The target is a Tlde1 domain-containing protein from Pseudomonadota.

Target sequence: MWIYSQALGTIYRQSVVGDKPTAMEAGYAGGGAGLNNPDMQCLEDTGPIPRGDYVIGAPVVGPTDYALPLIPKPGTDVCNPPRKNFYIHGDYKRTEPPRRTGAASHGCIVMSRATRQNIWESGDTDLRVVDYSV

Starting minibinder sequence: QETLEEKLKKLLKDPIFQDFVKMLFSQFQSVVEEEAKSGDEGSGEAIFEYIVFMLPPIFRFFYHKYLKQ

Predicted complex (target, then binder):
């Protein structure tokens, strides 16, 4: 399982259930006042991707190259109206690590190319988005 | 009533926070190495940009876990 913390902007790896998740990279999600802000997850184009469970899809050319689409599992669509069309994608300047505050995200998770490639190549397509607890 | 100092001591002992700070230092080292390798003599900019990037998550984690309650 992969775990994204909204408040820390961080992707974690948990290969074995019950093991402590390992921090892999600090990126970000959301923009402006919504940047890494769990309290604003339902604010369209501003808050981070909502908490819940997602399936990680194969890389596509979307907002950036090697963008991983995130498909919400049943029960994840907690916002009204629902927020849709989330990815794990790159930063504007393709920085590694990501460091552009609010520049590339209207809610999507921004991570380096290396991290996106590692996520997909792991073969583990489960993502859980949490507030600040991993 | 818990003081701000006591809350900060709890934060510093929080394993989630410790792992996050450790990762931020690793990423900071990568930024420094990239700047040195590029020969970019405007060498504060990417480092400063990264520091500004990392501060809001630290404050937000502290607020949500230790100050909000």

All structures and binding effects described here come from computation, not from measurement.

What does I16L/E34D/R60F do to the starting binder? In its second helix, I16 rests against target S133 and V134, and E34 grazes target E96. In its third, R60 hydrogen-bonds to the backbone of target N36 and lies against N37.

Prediction: Computed binding goes down, and the starting design remains the incumbent. L16 shifts to target L8 and Y12, while D34 still grazes E96. F60 covers target A7 and N36 to P38, but a phenyl ring cannot donate arginine's hydrogen bond, which may explain part of the decline.

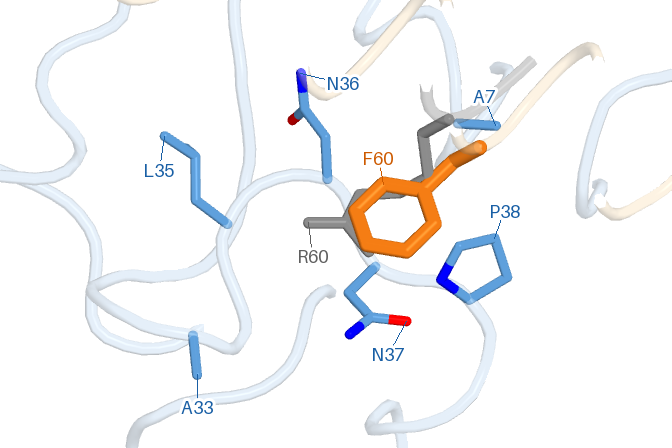
R60F beside target A7, N36, N37 and P38, with the old side chain in gray, the new one in orange and target residues in blue. Each close-up shows one of several predicted models, with close polar atoms joined by dashes; a bond that most other predictions lack is treated as absent in the text.

How does P15R/Y50K/F53L compare? Binder P15, in the second helix, brushes target K20. In the third helix, Y50 has no lasting contact and F53 leans on target Y28.

Prediction: This candidate is predicted to bind far more weakly and is dropped. It cannot be placed reliably on the target, so its contacts are unknown. Leucine may be a poor substitute for the broad ring at 53, though the other mutations could also be responsible.

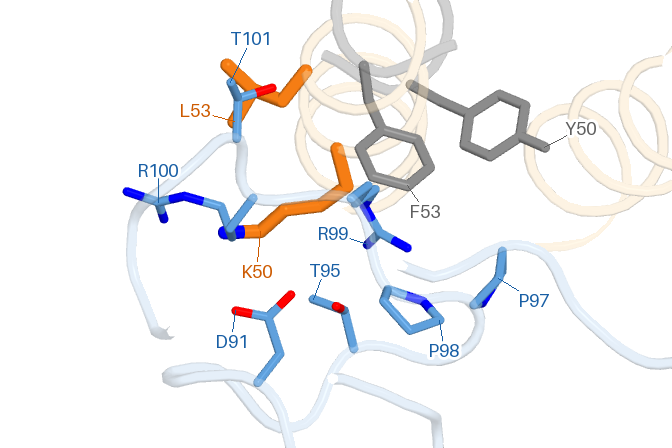
F53L and Y50K laid onto the incumbent's pose, near target D91 and P97 to T101.

What follows from F25L/H64F? Binder F25, in the second helix, makes no regular contact with the target, while H64, late in the third, sits against target Y132.

Prediction: The pair is predicted to boost binding and becomes the incumbent. L25 stays out of the interface. F64 keeps target Y132 and adds P38 and D39, and binder P56 now meets target L35. A nonpolar ring plausibly suits the tyrosine and proline surfaces better than histidine does, although an indirect contribution from L25 cannot be excluded.

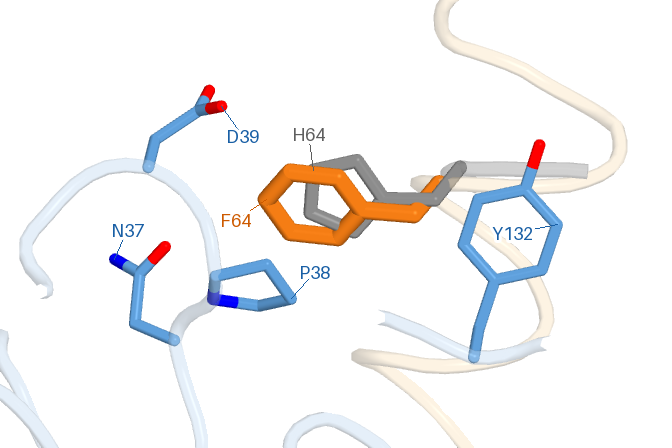
H64F with target N37, P38, D39 and Y132.

Where does A46I/E49L lead? Both positions lie in the binder's third helix, where A46 just reaches target R99 and E49 skims target K93 and R99.

Prediction: Computed binding goes down sharply, and the incumbent stays. Neither new side chain holds on to the target. Binder E35 picks up a salt bridge to target R99, but binder F53 loses target A26, G27 and Y28. Hydrophobic residues probably offer little to this positively charged patch, and the docking appears to shift.

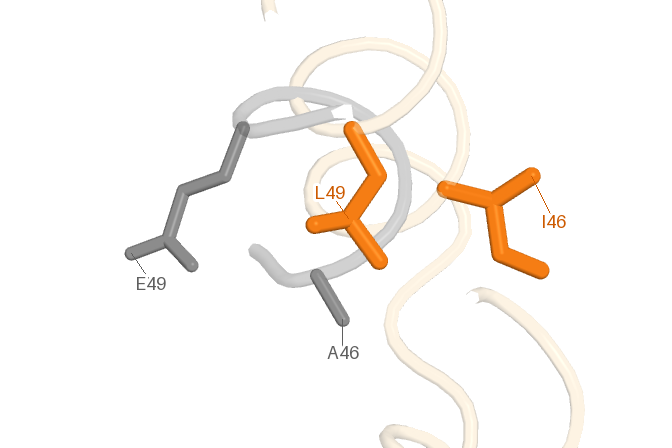
E49L and A46I, with the old binder laid onto the new pose and no target residue near enough to draw.

What happens with I16D/M23A/P57A? Binder I16 touches target V134, and P57, in the third helix, touches target L8. M23, in the second helix, spreads across the target's strands at T10 and A23 to A26.

Prediction: These mutations are predicted to diminish binding greatly and are not kept. No dependable arrangement of the complex emerges. Alanine cannot span the surface that methionine covered, and aspartate brings charge to a nonpolar contact. Either could be costly, but their effects cannot be separated from each other or from P57A.

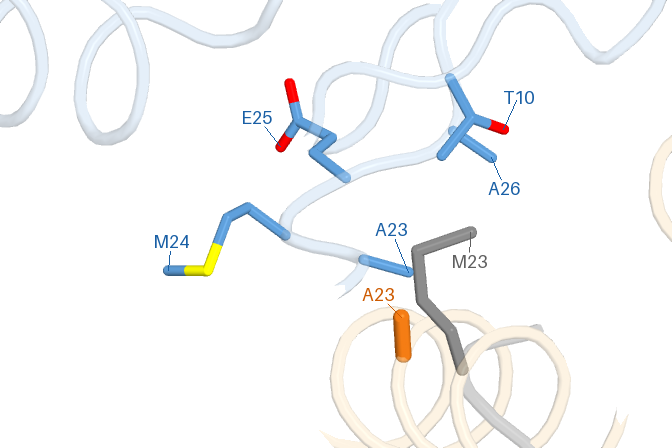
M23A over target T10 and A23 to A26.

How does the binder fare with D19W/F20M/E49Y? In its second helix, D19 forms a salt bridge with target K20 and F20 lies on target L8. E49 sits at the fringe of target K93 and R99.

Prediction: Much weaker binding is expected, so the incumbent is unchanged. The model leaves the binder's position uncertain. Removing acids near basic target residues may hurt, as may trading the rigid ring at 20 for a flexible chain.

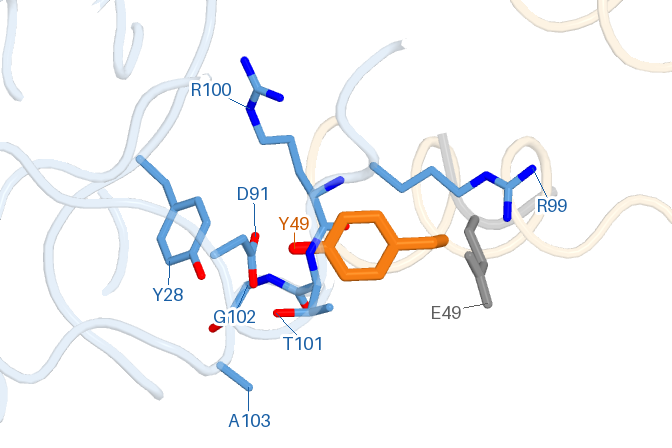
E49Y laid onto the incumbent's pose, near target Y28, D91 and R99 to A103.

What is the effect of F20M/F53M? Binder F20 contacts target L8, and in the incumbent F53 lies across target A26, G27, Y28 and R100.

Prediction: Computed binding goes down steeply, again without a trustworthy placement, and the candidate is set aside. Both replacements are hydrophobic, which suggests that hydrophobicity alone is not enough. At least one of these sites seems to need phenylalanine's flat, rigid shape.

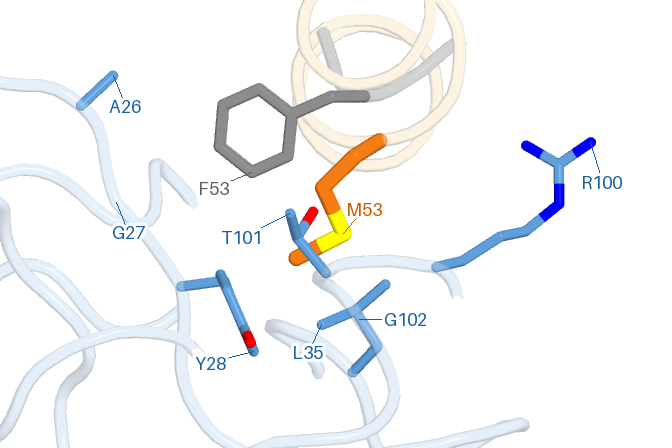
F53M among target A26 to Y28, L35 and R100 to G102.

What comes of A46E/P56Q/F61Y, all in the binder's third helix? A46 only grazes target R99, P56 rests on target L35, and F61 contacts target L8 and Y132.

Prediction: The candidate is predicted to bind more tightly and takes over as incumbent, with F25L/H64F retained. E46 forms a salt bridge with target R100. Q56 stays against target L35 and hydrogen-bonds to its backbone and to N36, which proline cannot do. Y61 keeps the old ring's partners. Binder F20 gains target A26, while F53 exchanges target A26 and G27 for L35 and G102. The new polar pairings are a likely source of the gain, but no mutation is tested alone.

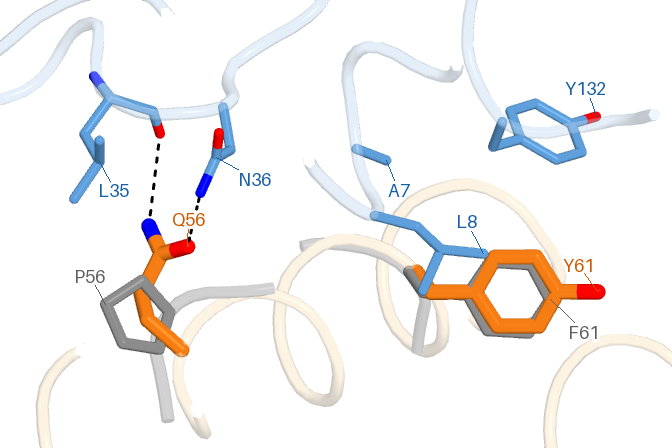
F61Y and P56Q with target A7, L8, L35, N36 and Y132.

What does D40E/S43A bring? Binder D40 lies in the loop before the third helix and S43 near that helix's start, and neither is in sustained contact with the target.

Prediction: Computed binding goes down, and both mutations are discarded. The new residues also stay clear of the target, so their own contacts do not explain the result. Elsewhere, binder F20 loses target A26 and F53 loses target L35 and G102, possibly through a change in how the helices sit.

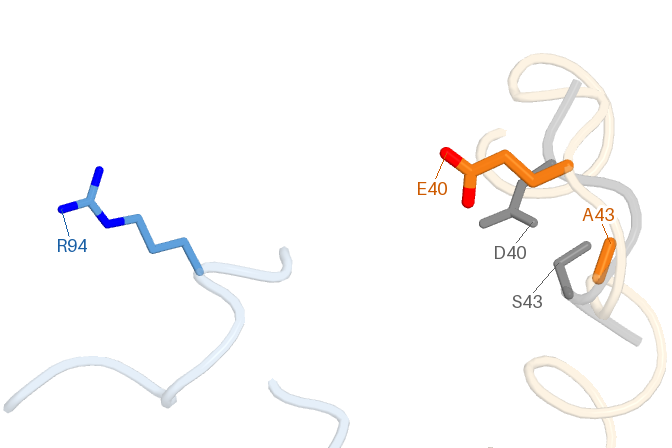
D40E and S43A, with target R94.

How does E46G/K68Y measure up? Binder E46 forms a salt bridge with target R100, and K68, in the binder's tail, forms another with target D39.

Prediction: The change is predicted to diminish binding, leaving the incumbent in place. G46 has no stable contact, and Y68 merely brushes target D39. Losing both charge pairs is the simplest explanation, and glycine may also loosen the helix.

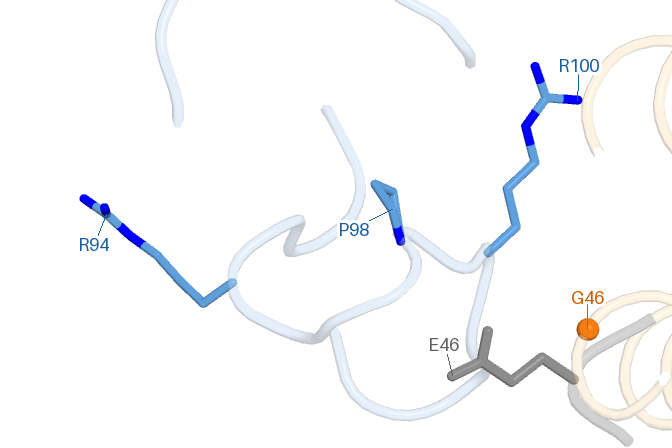
E46G near target R94, P98 and R100.

What results from F20E/E46N/M54F? Binder F20 covers target L8 and A26, E46 pairs with target R100, and M54, in the third helix, also touches target A26.

Prediction: The model has this candidate binding more weakly, and it is not adopted. E20 keeps target L8 and hydrogen-bonds to T10 but no longer reaches A26. Neither N46 nor F54 keeps hold of the target. Binder E34 gains a salt bridge to target R99, yet the new polar contacts apparently fail to repay the lost nonpolar cover and R100 pairing.

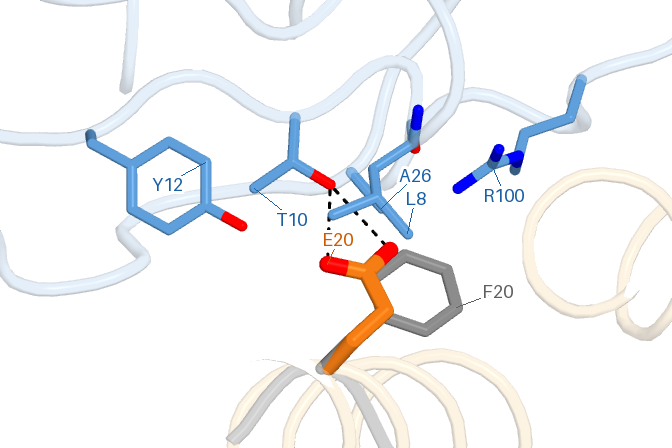
F20E with target L8, T10, Y12, A26 and R100.

Which way does Q27Y/S43Q/R60W move binding? Binder Q27, in the second helix, hydrogen-bonds to the backbone of target A26, and S43 is off the interface. R60 now lies along target A7, N36 and N37 and bonds to the backbone of A33, L35 and N36.

Prediction: Computed binding goes down a long way, and the incumbent stands. The candidate has no well-defined docking. Bulky rings probably cannot reproduce the backbone hydrogen bonds of glutamine and arginine, though the loss cannot be assigned to one position.

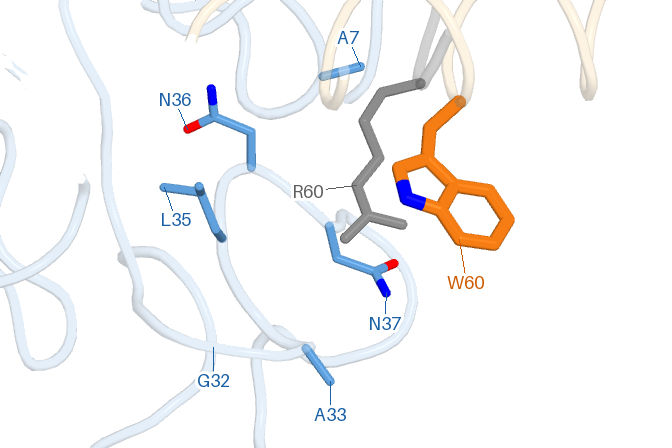
R60W beside target A7, G32, A33 and L35 to N37.

What should be expected of F20Q/E46A? Binder F20 sits against target L8 and A26, and E46, an alanine in the starting design, bridges to target R100.

Prediction: Weaker binding is predicted, and the pair is not carried forward. Q20 hydrogen-bonds to target T10 and the L8 backbone but gives up A26, while A46 only skims target R99. As with glutamate at 20, added hydrogen bonding accompanies a poorer result. Both candidates also remove E46, however, so the cost of a polar residue at 20 remains uncertain.

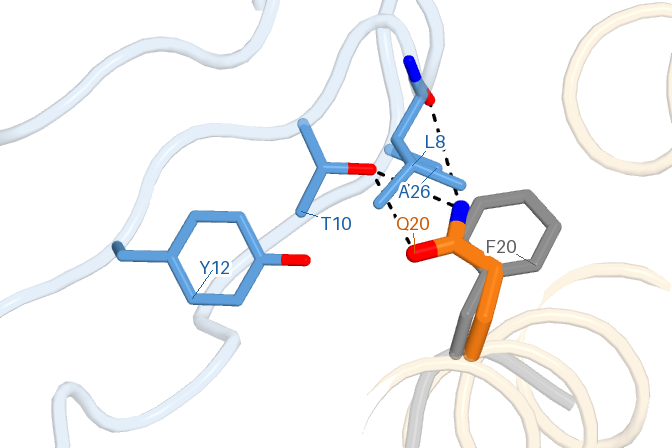
F20Q with target L8, T10, Y12 and A26.

How does D19F/Q27M/Y61S turn out? Binder D19 pairs with target K20, Q27 bonds to the backbone of target A26, and Y61 contacts target L8 and Y132.

Prediction: The mutations are predicted to diminish binding severely and are dropped. The binder's placement is too doubtful to read contacts from. Phenylalanine cannot form the salt bridge, methionine lacks glutamine's amide, and serine is probably too small to cover both L8 and Y132.

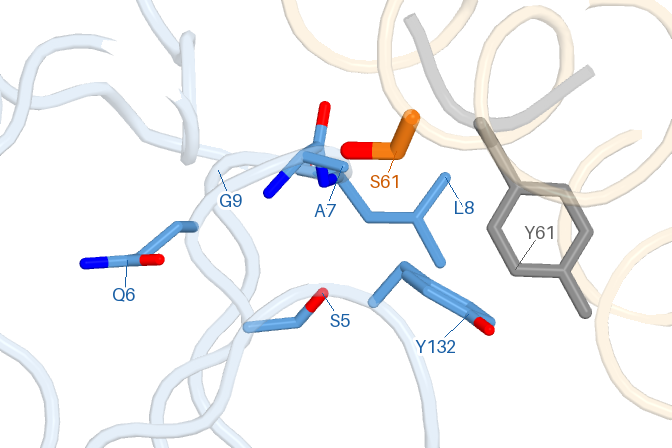
Y61S laid onto the incumbent's pose, near target S5 to G9 and Y132.

What do the rings of Q56W/P57H/R60Y do in the binder's third helix? Q56 hydrogen-bonds to target L35 and N36, P57 touches target L8, and R60 bonds to the target backbone at A33, L35 and N36.

Prediction: Computed binding goes down markedly, so the incumbent holds. W56 keeps the bond to target L35 but not to N36. H57 adds bonds to target N36 and the G27 backbone. Y60 still touches target N36 and N37 but makes none of arginine's backbone bonds, and binder F53 loses target L35 and G102. Those losses, perhaps with crowding, seem to outweigh what histidine adds.

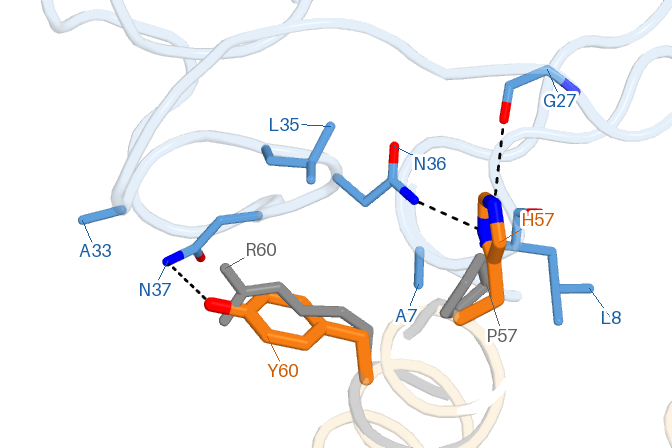
R60Y and P57H with target A7, L8, G27, A33 and L35 to N37.

What does E46A/M54R/R60N yield? Binder E46 pairs with target R100, M54 rests against target A26, and R60 hydrogen-bonds along the target loop from A33 to N36.

Prediction: This candidate is predicted to bind much more weakly and is passed over. R54 gains a salt bridge to target D91 and a bond to the A26 backbone. A46 touches target R94 instead of R100, and N60 falls out of contact. Asparagine can donate hydrogen bonds but is probably too short, which suggests that position 60 needs reach as well as polarity.

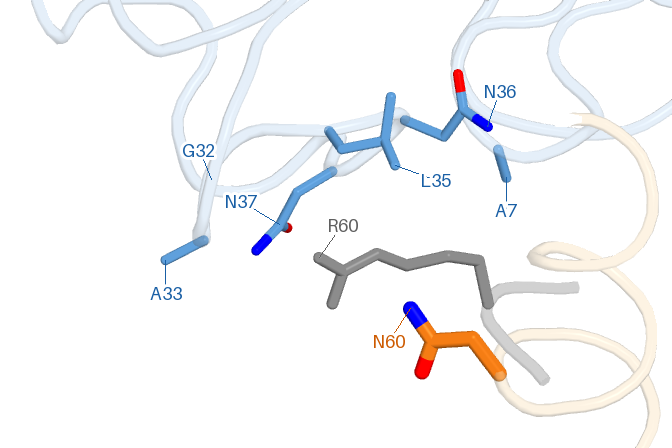
R60N near target A7, G32, A33 and L35 to N37.

Where does F53Q/P57A/Q69I leave the design? Binder F53 nestles among target Y28, L35, T101 and G102, and P57 meets target L8. Q69, at the binder's C-terminus, brushes target Y132.

Prediction: Computed binding goes down heavily, and the incumbent is retained. Q53 makes only glancing contact with target R99 and T101, as does A57 with target A7 and L8, while I69 has no lasting partner. Binder Q56 also loses its bond to the target L35 backbone. Reducing the nonpolar surface at 53 and 57 likely unseats this part of the helix.

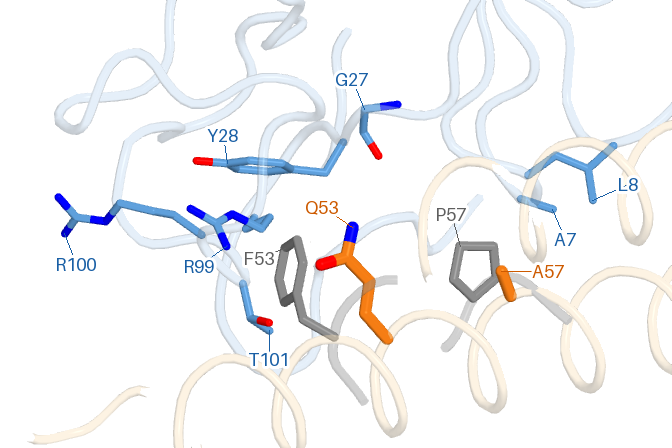
F53Q and P57A with target A7, L8, G27, Y28 and R99 to T101.

The best design overall carries F25L/A46E/P56Q/F61Y/H64F. It is predicted to bind far more tightly than the starting design, and its interface is modelled with confidence.

Final sequence: QETLEEKLKKLLKDPIFQDFVKMLLSQFQSVVEEEAKSGDEGSGEEIFEYIVFMLQPIFRYFYFKYLKQ

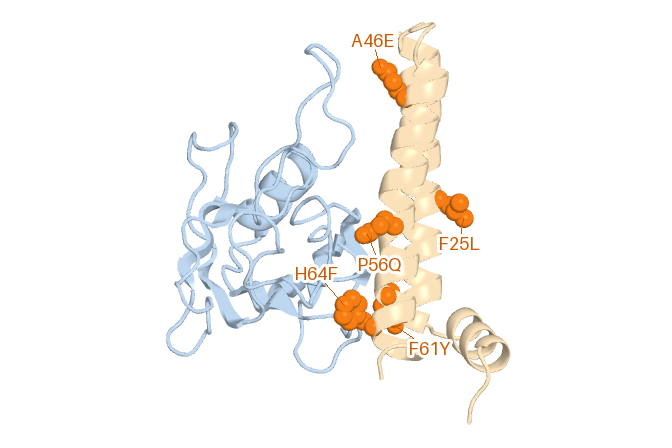
The final complex, with the target in pale blue, the binder in pale orange and side chains that differ from the start as orange spheres.

Because mutations always come in groups, the preference at any one position is an inference. The predictions favor a nonpolar core, with binder M23 across the target's strands, F20 on target L8 and A26, M54 on A26 and P57 on L8. They also favor aromatic rings at binder 53, against target Y28 and L35, and at binder 61 and 64, against target Y132.

Around that core, the predictions favor long hydrogen-bond donors that reach the target backbone: binder Q27 to A26, Q56 to L35, and R60 to A33, L35 and N36. At the edges they favor complementary charges, pairing binder D19, E46 and K68 with target K20, R100 and D39, respectively. They weigh against replacing R60 with a ring or a short side chain, giving up the rings at 20, 53 or 61, shrinking M23, and placing hydrophobic residues at 46 and 49, which face the target's basic patch.